Researcher: A tryptophan on one of the target's strands marks this site, in a DUF4440 domain-containing protein from Hypocreales. The binder is a 91-residue minibinder.

Target: MGEPKKGTILARNKEGTLEASALLWRALTSDKPETFRKYVTKDAVLAEPDRRVYSPKTEPTLDEYIEDDYEPWTAYKIHGEPEFVEIDMMASALTYRVTAWKLKGGEMVATEGWCSSVFRQGPGGDWRCCCHHMAKI

Starting binder: MKKKKLSKKELQEKVKSLLEEILEEAEENNDKEKAEFIKKKLRKLKNNPEEYKEIMFKVVTKFSKFSKEKAEKFAKLLRKIQRYEQEEKAR

Backbone model:
Amino acid sequence: MGEPKKGTILARNKEGTLEASALLWRALTSDKPETFRKYVTKDAVLAEPDRRVYSPKTEPTLDEYIEDDYEPWTAYKIHGEPEFVEIDMMASALTYRVTAWKLKGGEMVATEGWCSSVFRQGPGGDWRCCCHHMAKI
Amino acid sequence: MKKKKLSKKELQEKVKSLLEEILEEAEENNDKEKAEFIKKKLRKLKNNPEEYKEIMFKVVTKFSKFSKEKAEKFAKLLRKIQRYEQEEKAR
């Protein structure tokens, strides 16, 4: 395996990570399970603001939750610049504050939270979320 | 990927129209605080149309409750704006 150029690889990984974060949130705001499967890994862990956690090992599994029970966010706003963490050449994380809204009756109900999203680069060079935690403030 | 999706200008016009509807509702209800806030946002939108998304966020942050009809319009428009902005970032 060739030695990667540190500055070039880091810059590309950050760009890929930010794009993957945007696609993660496209999935989180979608009512279509196939969008979620496109941008989130099969082995992913999702920790929701209500402190429930979903993974391939939980009951229900993440896939079952997304198919049957998931309620998408209506809108979201990420505050400021996400903090980027290089874990290794093929793994990264973002930490950021978010406001996310769900429409409930006549009300846009806000949830304020801190998110940590973890990403893994796939064989094709694409980055996909493998762990997403939204901690309610 | 601007197939049959609304343009930025069309989204800005829809934001203006929705805020005008919300203002009328606030005035009919004698909600002076909401009415003054929405008037300020309409002036900001006129002077700075590029801020249409941030204006929508400021409105929903300040006032979360609307009539059911306006809440649904607000939510639908926000989703369209968000999709538009996501597609612009991906280009």

Modeller: Every structure here, and every gain, loss or tie in binding, is a computed estimate rather than a measurement. That tryptophan is target Trp101, and the binder meets the site with its third and fourth helices and the loop between them.

Researcher: The first candidate is A75F, where binder Ala75 rests against target Leu103. Should I expect better or worse binding than the start?

Modeller: Much worse, by prediction. The ring reaches target Thr74, Ala75, Trp101 and Met108, but binder Ala71, Leu78 and Arg79 lose their original contacts. Its bulk probably displaces the fourth helix.

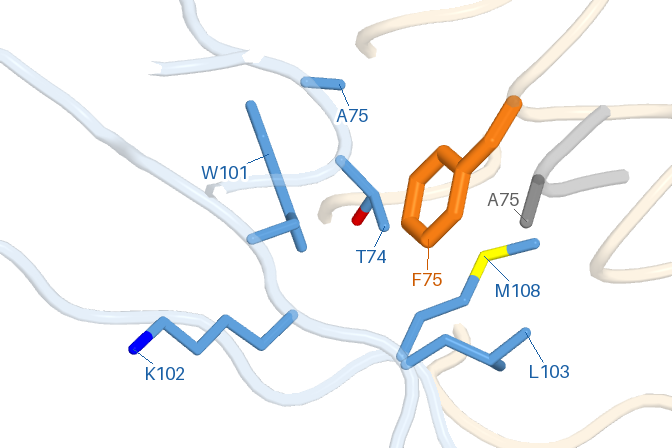
A75F beside target Trp101, Leu103 and Met108, with the old side chain gray, the new one orange and target residues blue. The close-ups each come from a single predicted structure, whose polar contacts are dashed; some don't hold up in repeat predictions, and the text doesn't count them.

Researcher: In E54M+K65G, binder Glu54 starts with a salt bridge to target Lys77, and binder Lys65 lies against target Glu107. Stronger or weaker?

Modeller: Far weaker in the prediction, with no reliable placement of the binder. Losing the charge pair could be responsible, as could glycine loosening the loop.

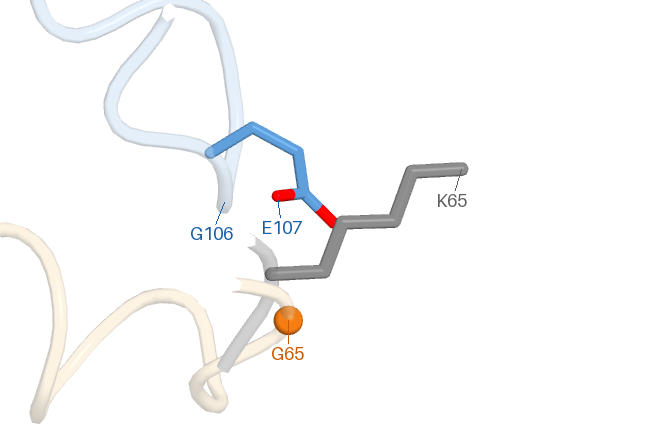
K65G with target Gly106 and Glu107.

Researcher: Binder Val60 touches target Trp101 and Met108. Does V60L help or harm?

Modeller: It is predicted to harm. Leucine keeps both partners, but binder Ala75 leaves target Leu103, and binder Gln86 loses its hydrogen bond to target Tyr76. Leucine's shape may shift the neighbouring helix.

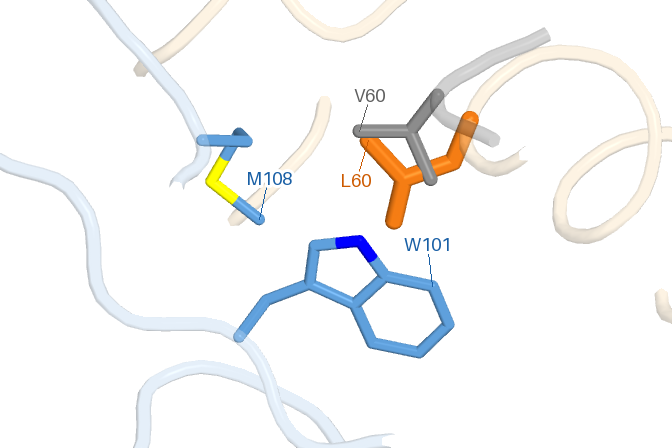
V60L with target Trp101 and Met108.

Researcher: Binder Ser64 hydrogen-bonds to target Glu107 and, backbone to backbone, to Met108. Binder Arg83 hydrogen-bonds to target Thr29, near the like-charged Arg26. What is S64T+R83F likely to do?

Modeller: Likely diminish binding greatly. Both new residues only graze the target. Lost hydrogen bonds in separate regions could explain it, though I can't divide the blame.

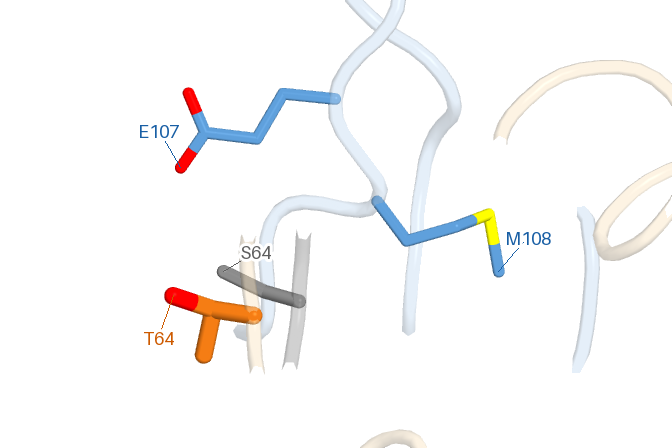
S64T with target Glu107 and Met108.

Researcher: S64P+K68E changes that serine too, along with binder Lys68, which brushes target Gly106. Would it strengthen the grip?

Modeller: Yes, in the model, and it becomes the current lead. Pro64 keeps the backbone bond to target Met108 without the bond to Glu107, while Glu68 skims target Gly105 and Gly106. Binder Ala75 also eases off target Leu103. Proline may stiffen the loop favorably, but neither replacement is isolated.

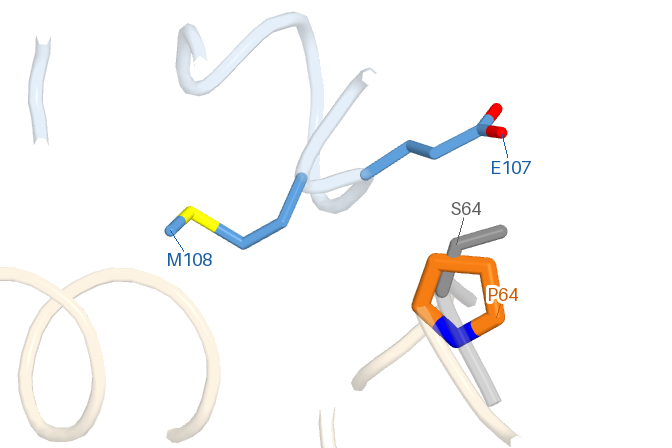
S64P with target Glu107 and Met108.

Researcher: Binder Phe57 lies against target Tyr76, Lys77 and Trp101, and binder Gln86 hydrogen-bonds to that tyrosine. Would I order F57L+Q86E expecting better or worse than the current lead?

Modeller: Predicted binding drops sharply. Neither new residue holds target Tyr76, although Glu86 forms a salt bridge with target Arg26. That pairing apparently can't make up for the losses.

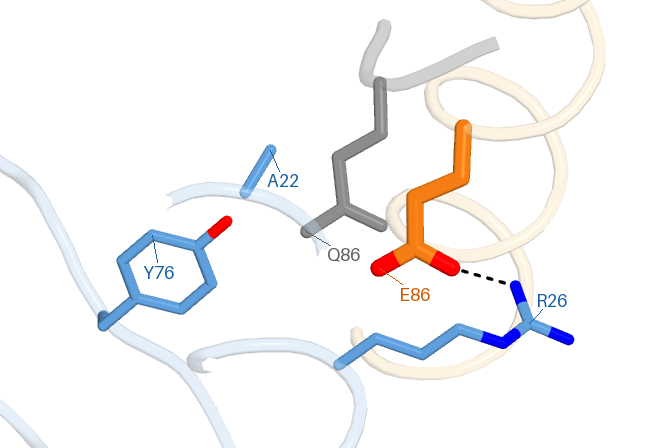
Q86E with target Ala22, Arg26 and Tyr76.

Researcher: E54D+F57L pairs the same ring replacement with a shorter acid at the bridge to target Lys77. Stronger or weaker?

Modeller: Weaker, as computed. Asp54 keeps the bridge, and Leu57 again misses target Tyr76. Binder Lys53 gains a bond to that tyrosine's backbone and binder Ala71 reaches target Leu103, but leucine probably covers this surface less well than a ring.

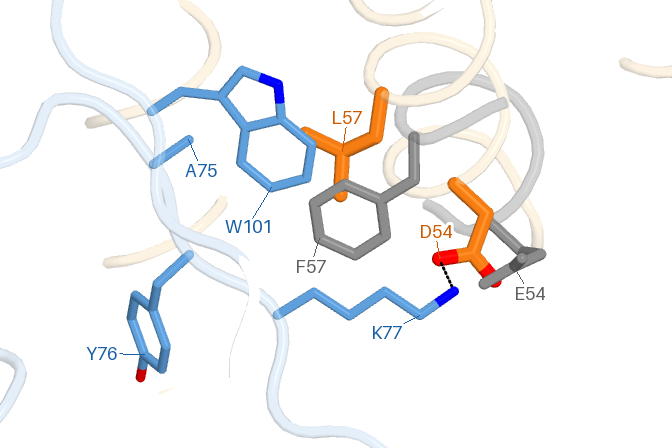
E54D+F57L with target Tyr76, Lys77 and Trp101.

Researcher: Binder Gln82 touches target Ala75 and Tyr76 and bonds to the latter's backbone, while binder Arg83 bonds to target Thr29. Does Q82M+R83E help or harm?

Modeller: Neither, really, in the prediction, so the current lead stays. Met82 keeps the packing without the hydrogen bond, and Glu83 has no lasting partner. Those bonds may be dispensable, or removing a positive charge near target Arg26 may offset their loss.

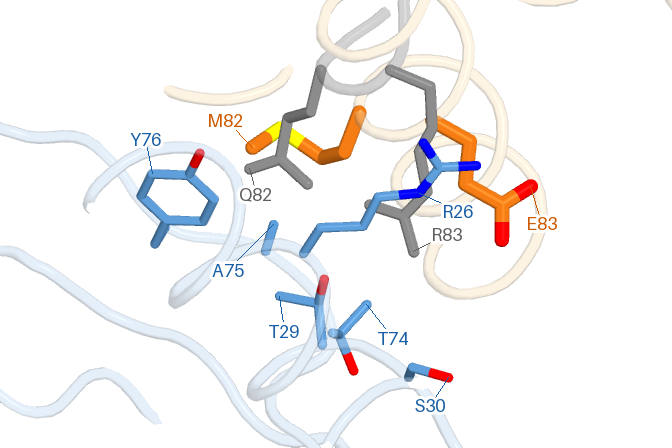
Q82M+R83E with target Arg26, Thr29, Ala75 and Tyr76.

Researcher: F57Y+A71E alters the ring beside target Trp101 and binder Ala71, which sits against target Gly106. What is the likely effect?

Modeller: Likely much poorer binding, and the model finds no dependable arrangement. A hydroxyl may not suit the ring's surroundings, or glutamate may be too large and charged for the alanine's place.

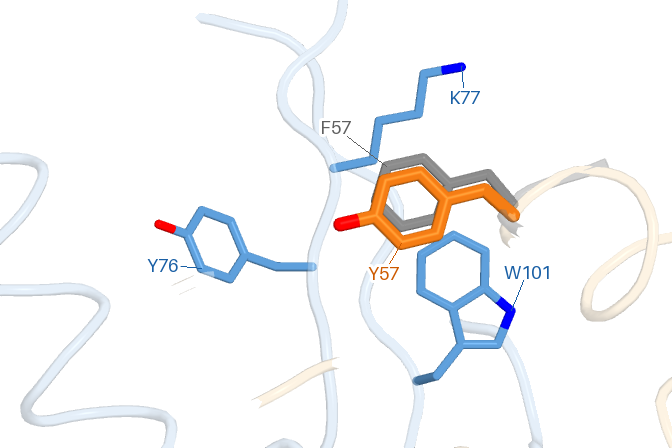
F57Y, laid onto the earlier design's pose, with target Tyr76, Lys77 and Trp101.

Researcher: Binder Glu72 grazes target Leu103, and binder Ala75 now only skims target Thr74, Leu103 and Met108. Would E72Q+A75I tighten the grip?

Modeller: No, the modelled grip weakens greatly. Gln72 stays marginal. Ile75 presses against the residues alanine skimmed, but binder Ala71 leaves target Gly106, and binder Leu78 and Gln82 leave target Ala75. As with phenylalanine, extra bulk here seems to disturb the helix.

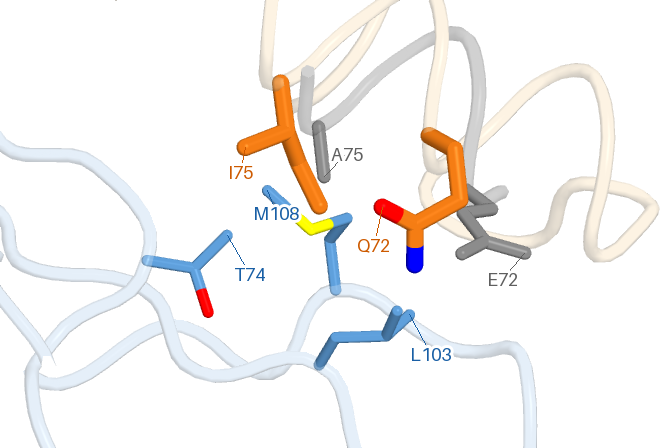
E72Q+A75I with target Thr74, Leu103 and Met108.

Researcher: V60I+E72K replaces the valine against target Trp101 and Met108 and the glutamate near target Leu103. Better or worse, if I order it?

Modeller: Better, by prediction, making it the current lead. Ile60 keeps the same partners, Lys72 stays peripheral, and binder Phe57 slips off target Tyr76. Unlike leucine, isoleucine adds bulk while keeping valine's branching near the backbone, which may fit well. The charge reversal could also contribute.

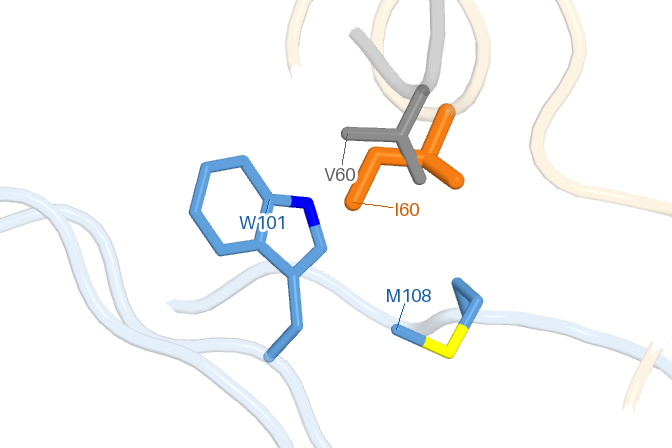
V60I with target Trp101 and Met108.

Researcher: Now Q86E alone, where binder Gln86 touches target Arg26 and hydrogen-bonds to Tyr76. Stronger or weaker?

Modeller: About equal in the model, so it isn't kept. Glu86 bridges to target Arg26 and this time retains Tyr76. Nearby contacts grow, though binder Arg79 loses a bond to target Trp73's backbone. The tie suggests that F57L+Q86E suffered mainly from its leucine, albeit in a different background.

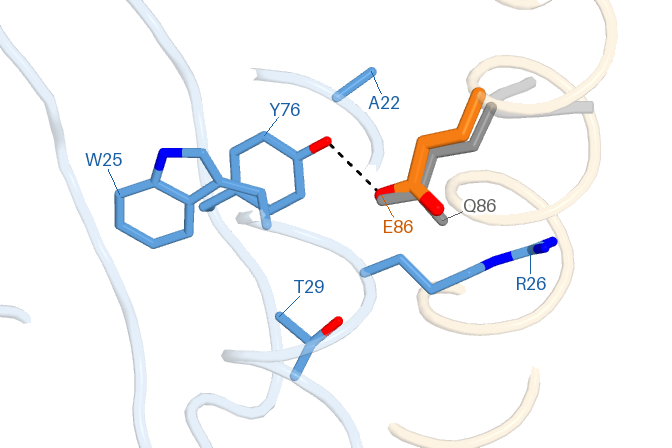
Q86E with target Trp25, Arg26 and Tyr76.

Researcher: Binder Phe57 currently touches target Lys77 and Trp101, and binder Lys72 brushes target Leu103. Does F57W+K72L help or harm?

Modeller: It harms predicted binding severely. Yet Trp57 adds a hydrogen bond to target Tyr76's backbone, Leu72 settles against target Leu103, and binder Gln86 reaches target Ala22. These contacts don't explain the drop.

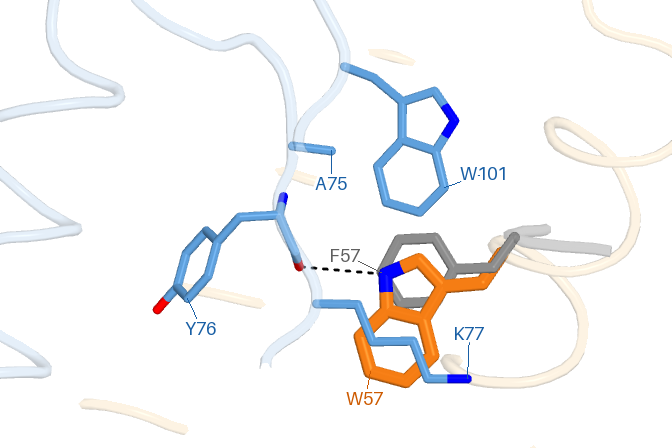
F57W with target Tyr76, Lys77 and Trp101.

Researcher: Binder Lys65 lies along target Glu107, and binder Leu78 meets target Ala75. What is K65Y+L78V likely to do?

Modeller: Likely cut binding steeply, with no trustworthy complex predicted. Valine is shorter and less suited to a helix, while tyrosine removes a positive charge beside an acid. Either could matter.

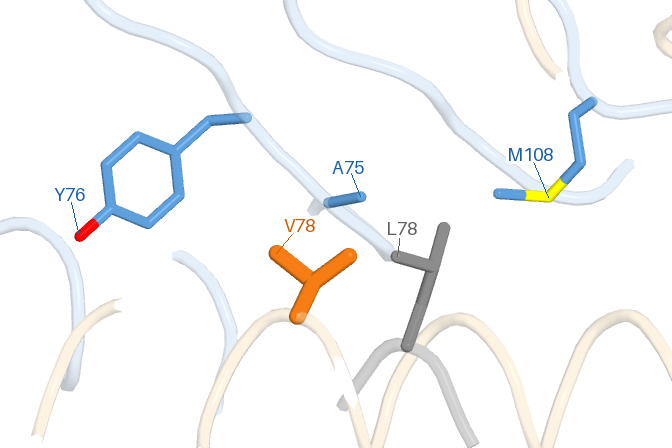
L78V with target Ala75, Tyr76 and Met108.

Researcher: E54K changes only the binder's salt-bridge partner for target Lys77. Would it strengthen the hold?

Modeller: No, the computed hold weakens. Lys54 finds no stable contact, presumably because an attracting pair has become two positive charges.

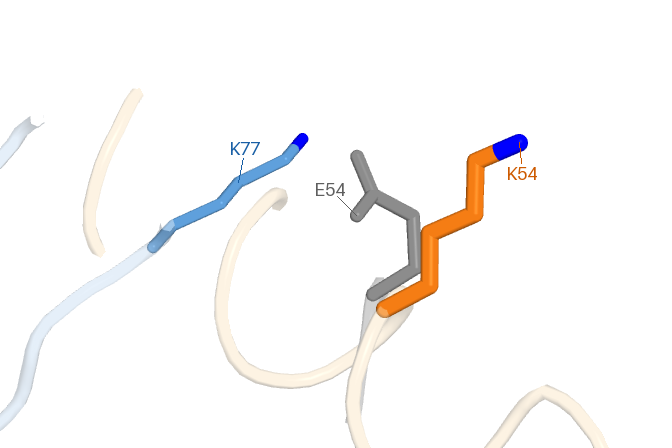
E54K with target Lys77.

Researcher: Binder Lys89, near the end of the fourth helix, has no consistent target contact. Is K89I a better or worse one to order?

Modeller: Better; predicted binding improves, and it becomes the current lead. Ile89 nestles against Glu19 and Ala22 on a target helix, and binder Phe57 regains target Tyr76. A nonpolar side chain probably extends the interface by covering that alanine and the glutamate's carbon chain.

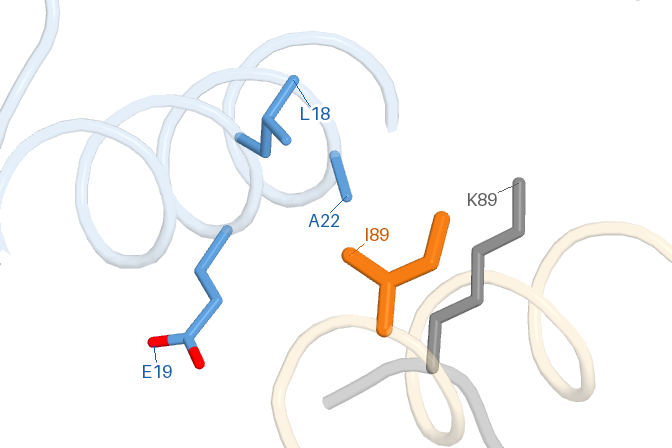
K89I with target Leu18, Glu19 and Ala22.

Researcher: For K65L+E68V, binder Lys65 lies against target Glu107, and binder Glu68 skims target Gly106. Stronger or weaker?

Modeller: Weaker, the prediction says. Leu65 and Val68 make much the same contacts as before. Losing lysine's charge near target Glu107 is a plausible cause, though not an isolated one.

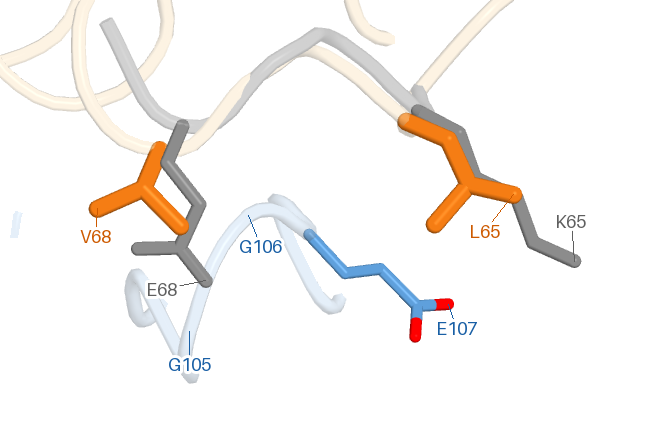
K65L+E68V with target Gly105, Gly106 and Glu107.

Researcher: Which design comes out best overall?

Modeller: The one carrying V60I+S64P+K68E+E72K+K89I. It is predicted to bind far better than the start, with a confidently modelled interface.

Final binder: MKKKKLSKKELQEKVKSLLEEILEEAEENNDKEKAEFIKKKLRKLKNNPEEYKEIMFKVITKFPKFSEEKAKKFAKLLRKIQRYEQEEIAR

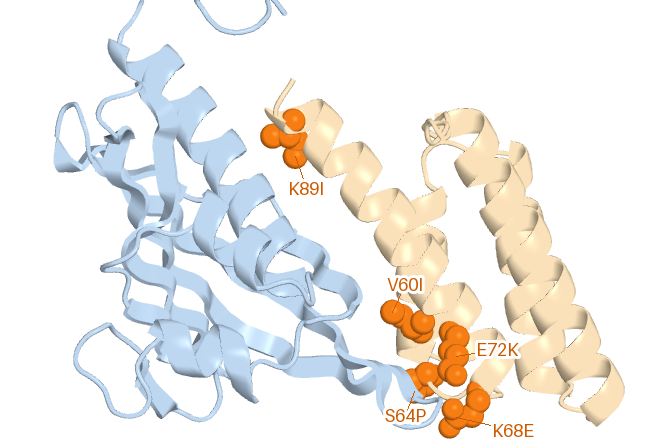
The final complex, with the target pale blue, the binder pale orange and side chains that differ from the start as orange spheres.

Researcher: So what does this target want from a binder?

Modeller: The predictions favor nonpolar cover for target Trp101, from binder Phe57 and Ile60, and an acid at binder position 54 facing target Lys77. They favor a loop whose backbone pairs with target Met108 and Gly106, through binder Pro64 and Phe66, with Lys65 beside target Glu107. Pro64 and Ile60 each arrived with a second replacement, so their individual credit is uncertain.

Along the binder's fourth helix, they favor keeping Ala71 and Ala75 small and Leu78 against target Ala75. Binder Arg79 and Gln82 bond to the target backbone, though the glutamine's bond appears negotiable. Glutamine or glutamate at binder position 86 suits target Tyr76 and Arg26, the latter also bridging to binder Glu87, and Ile89 extends the packing to target Glu19 and Ala22.

The binder replacements they disfavor are bulk at 75, leucine at 60 and lysine at 54. Every candidate that replaces Phe57 or Lys65 also loses ground, though always alongside another change. Added contacts do not ensure a predicted gain, especially when their neighbours lose hold.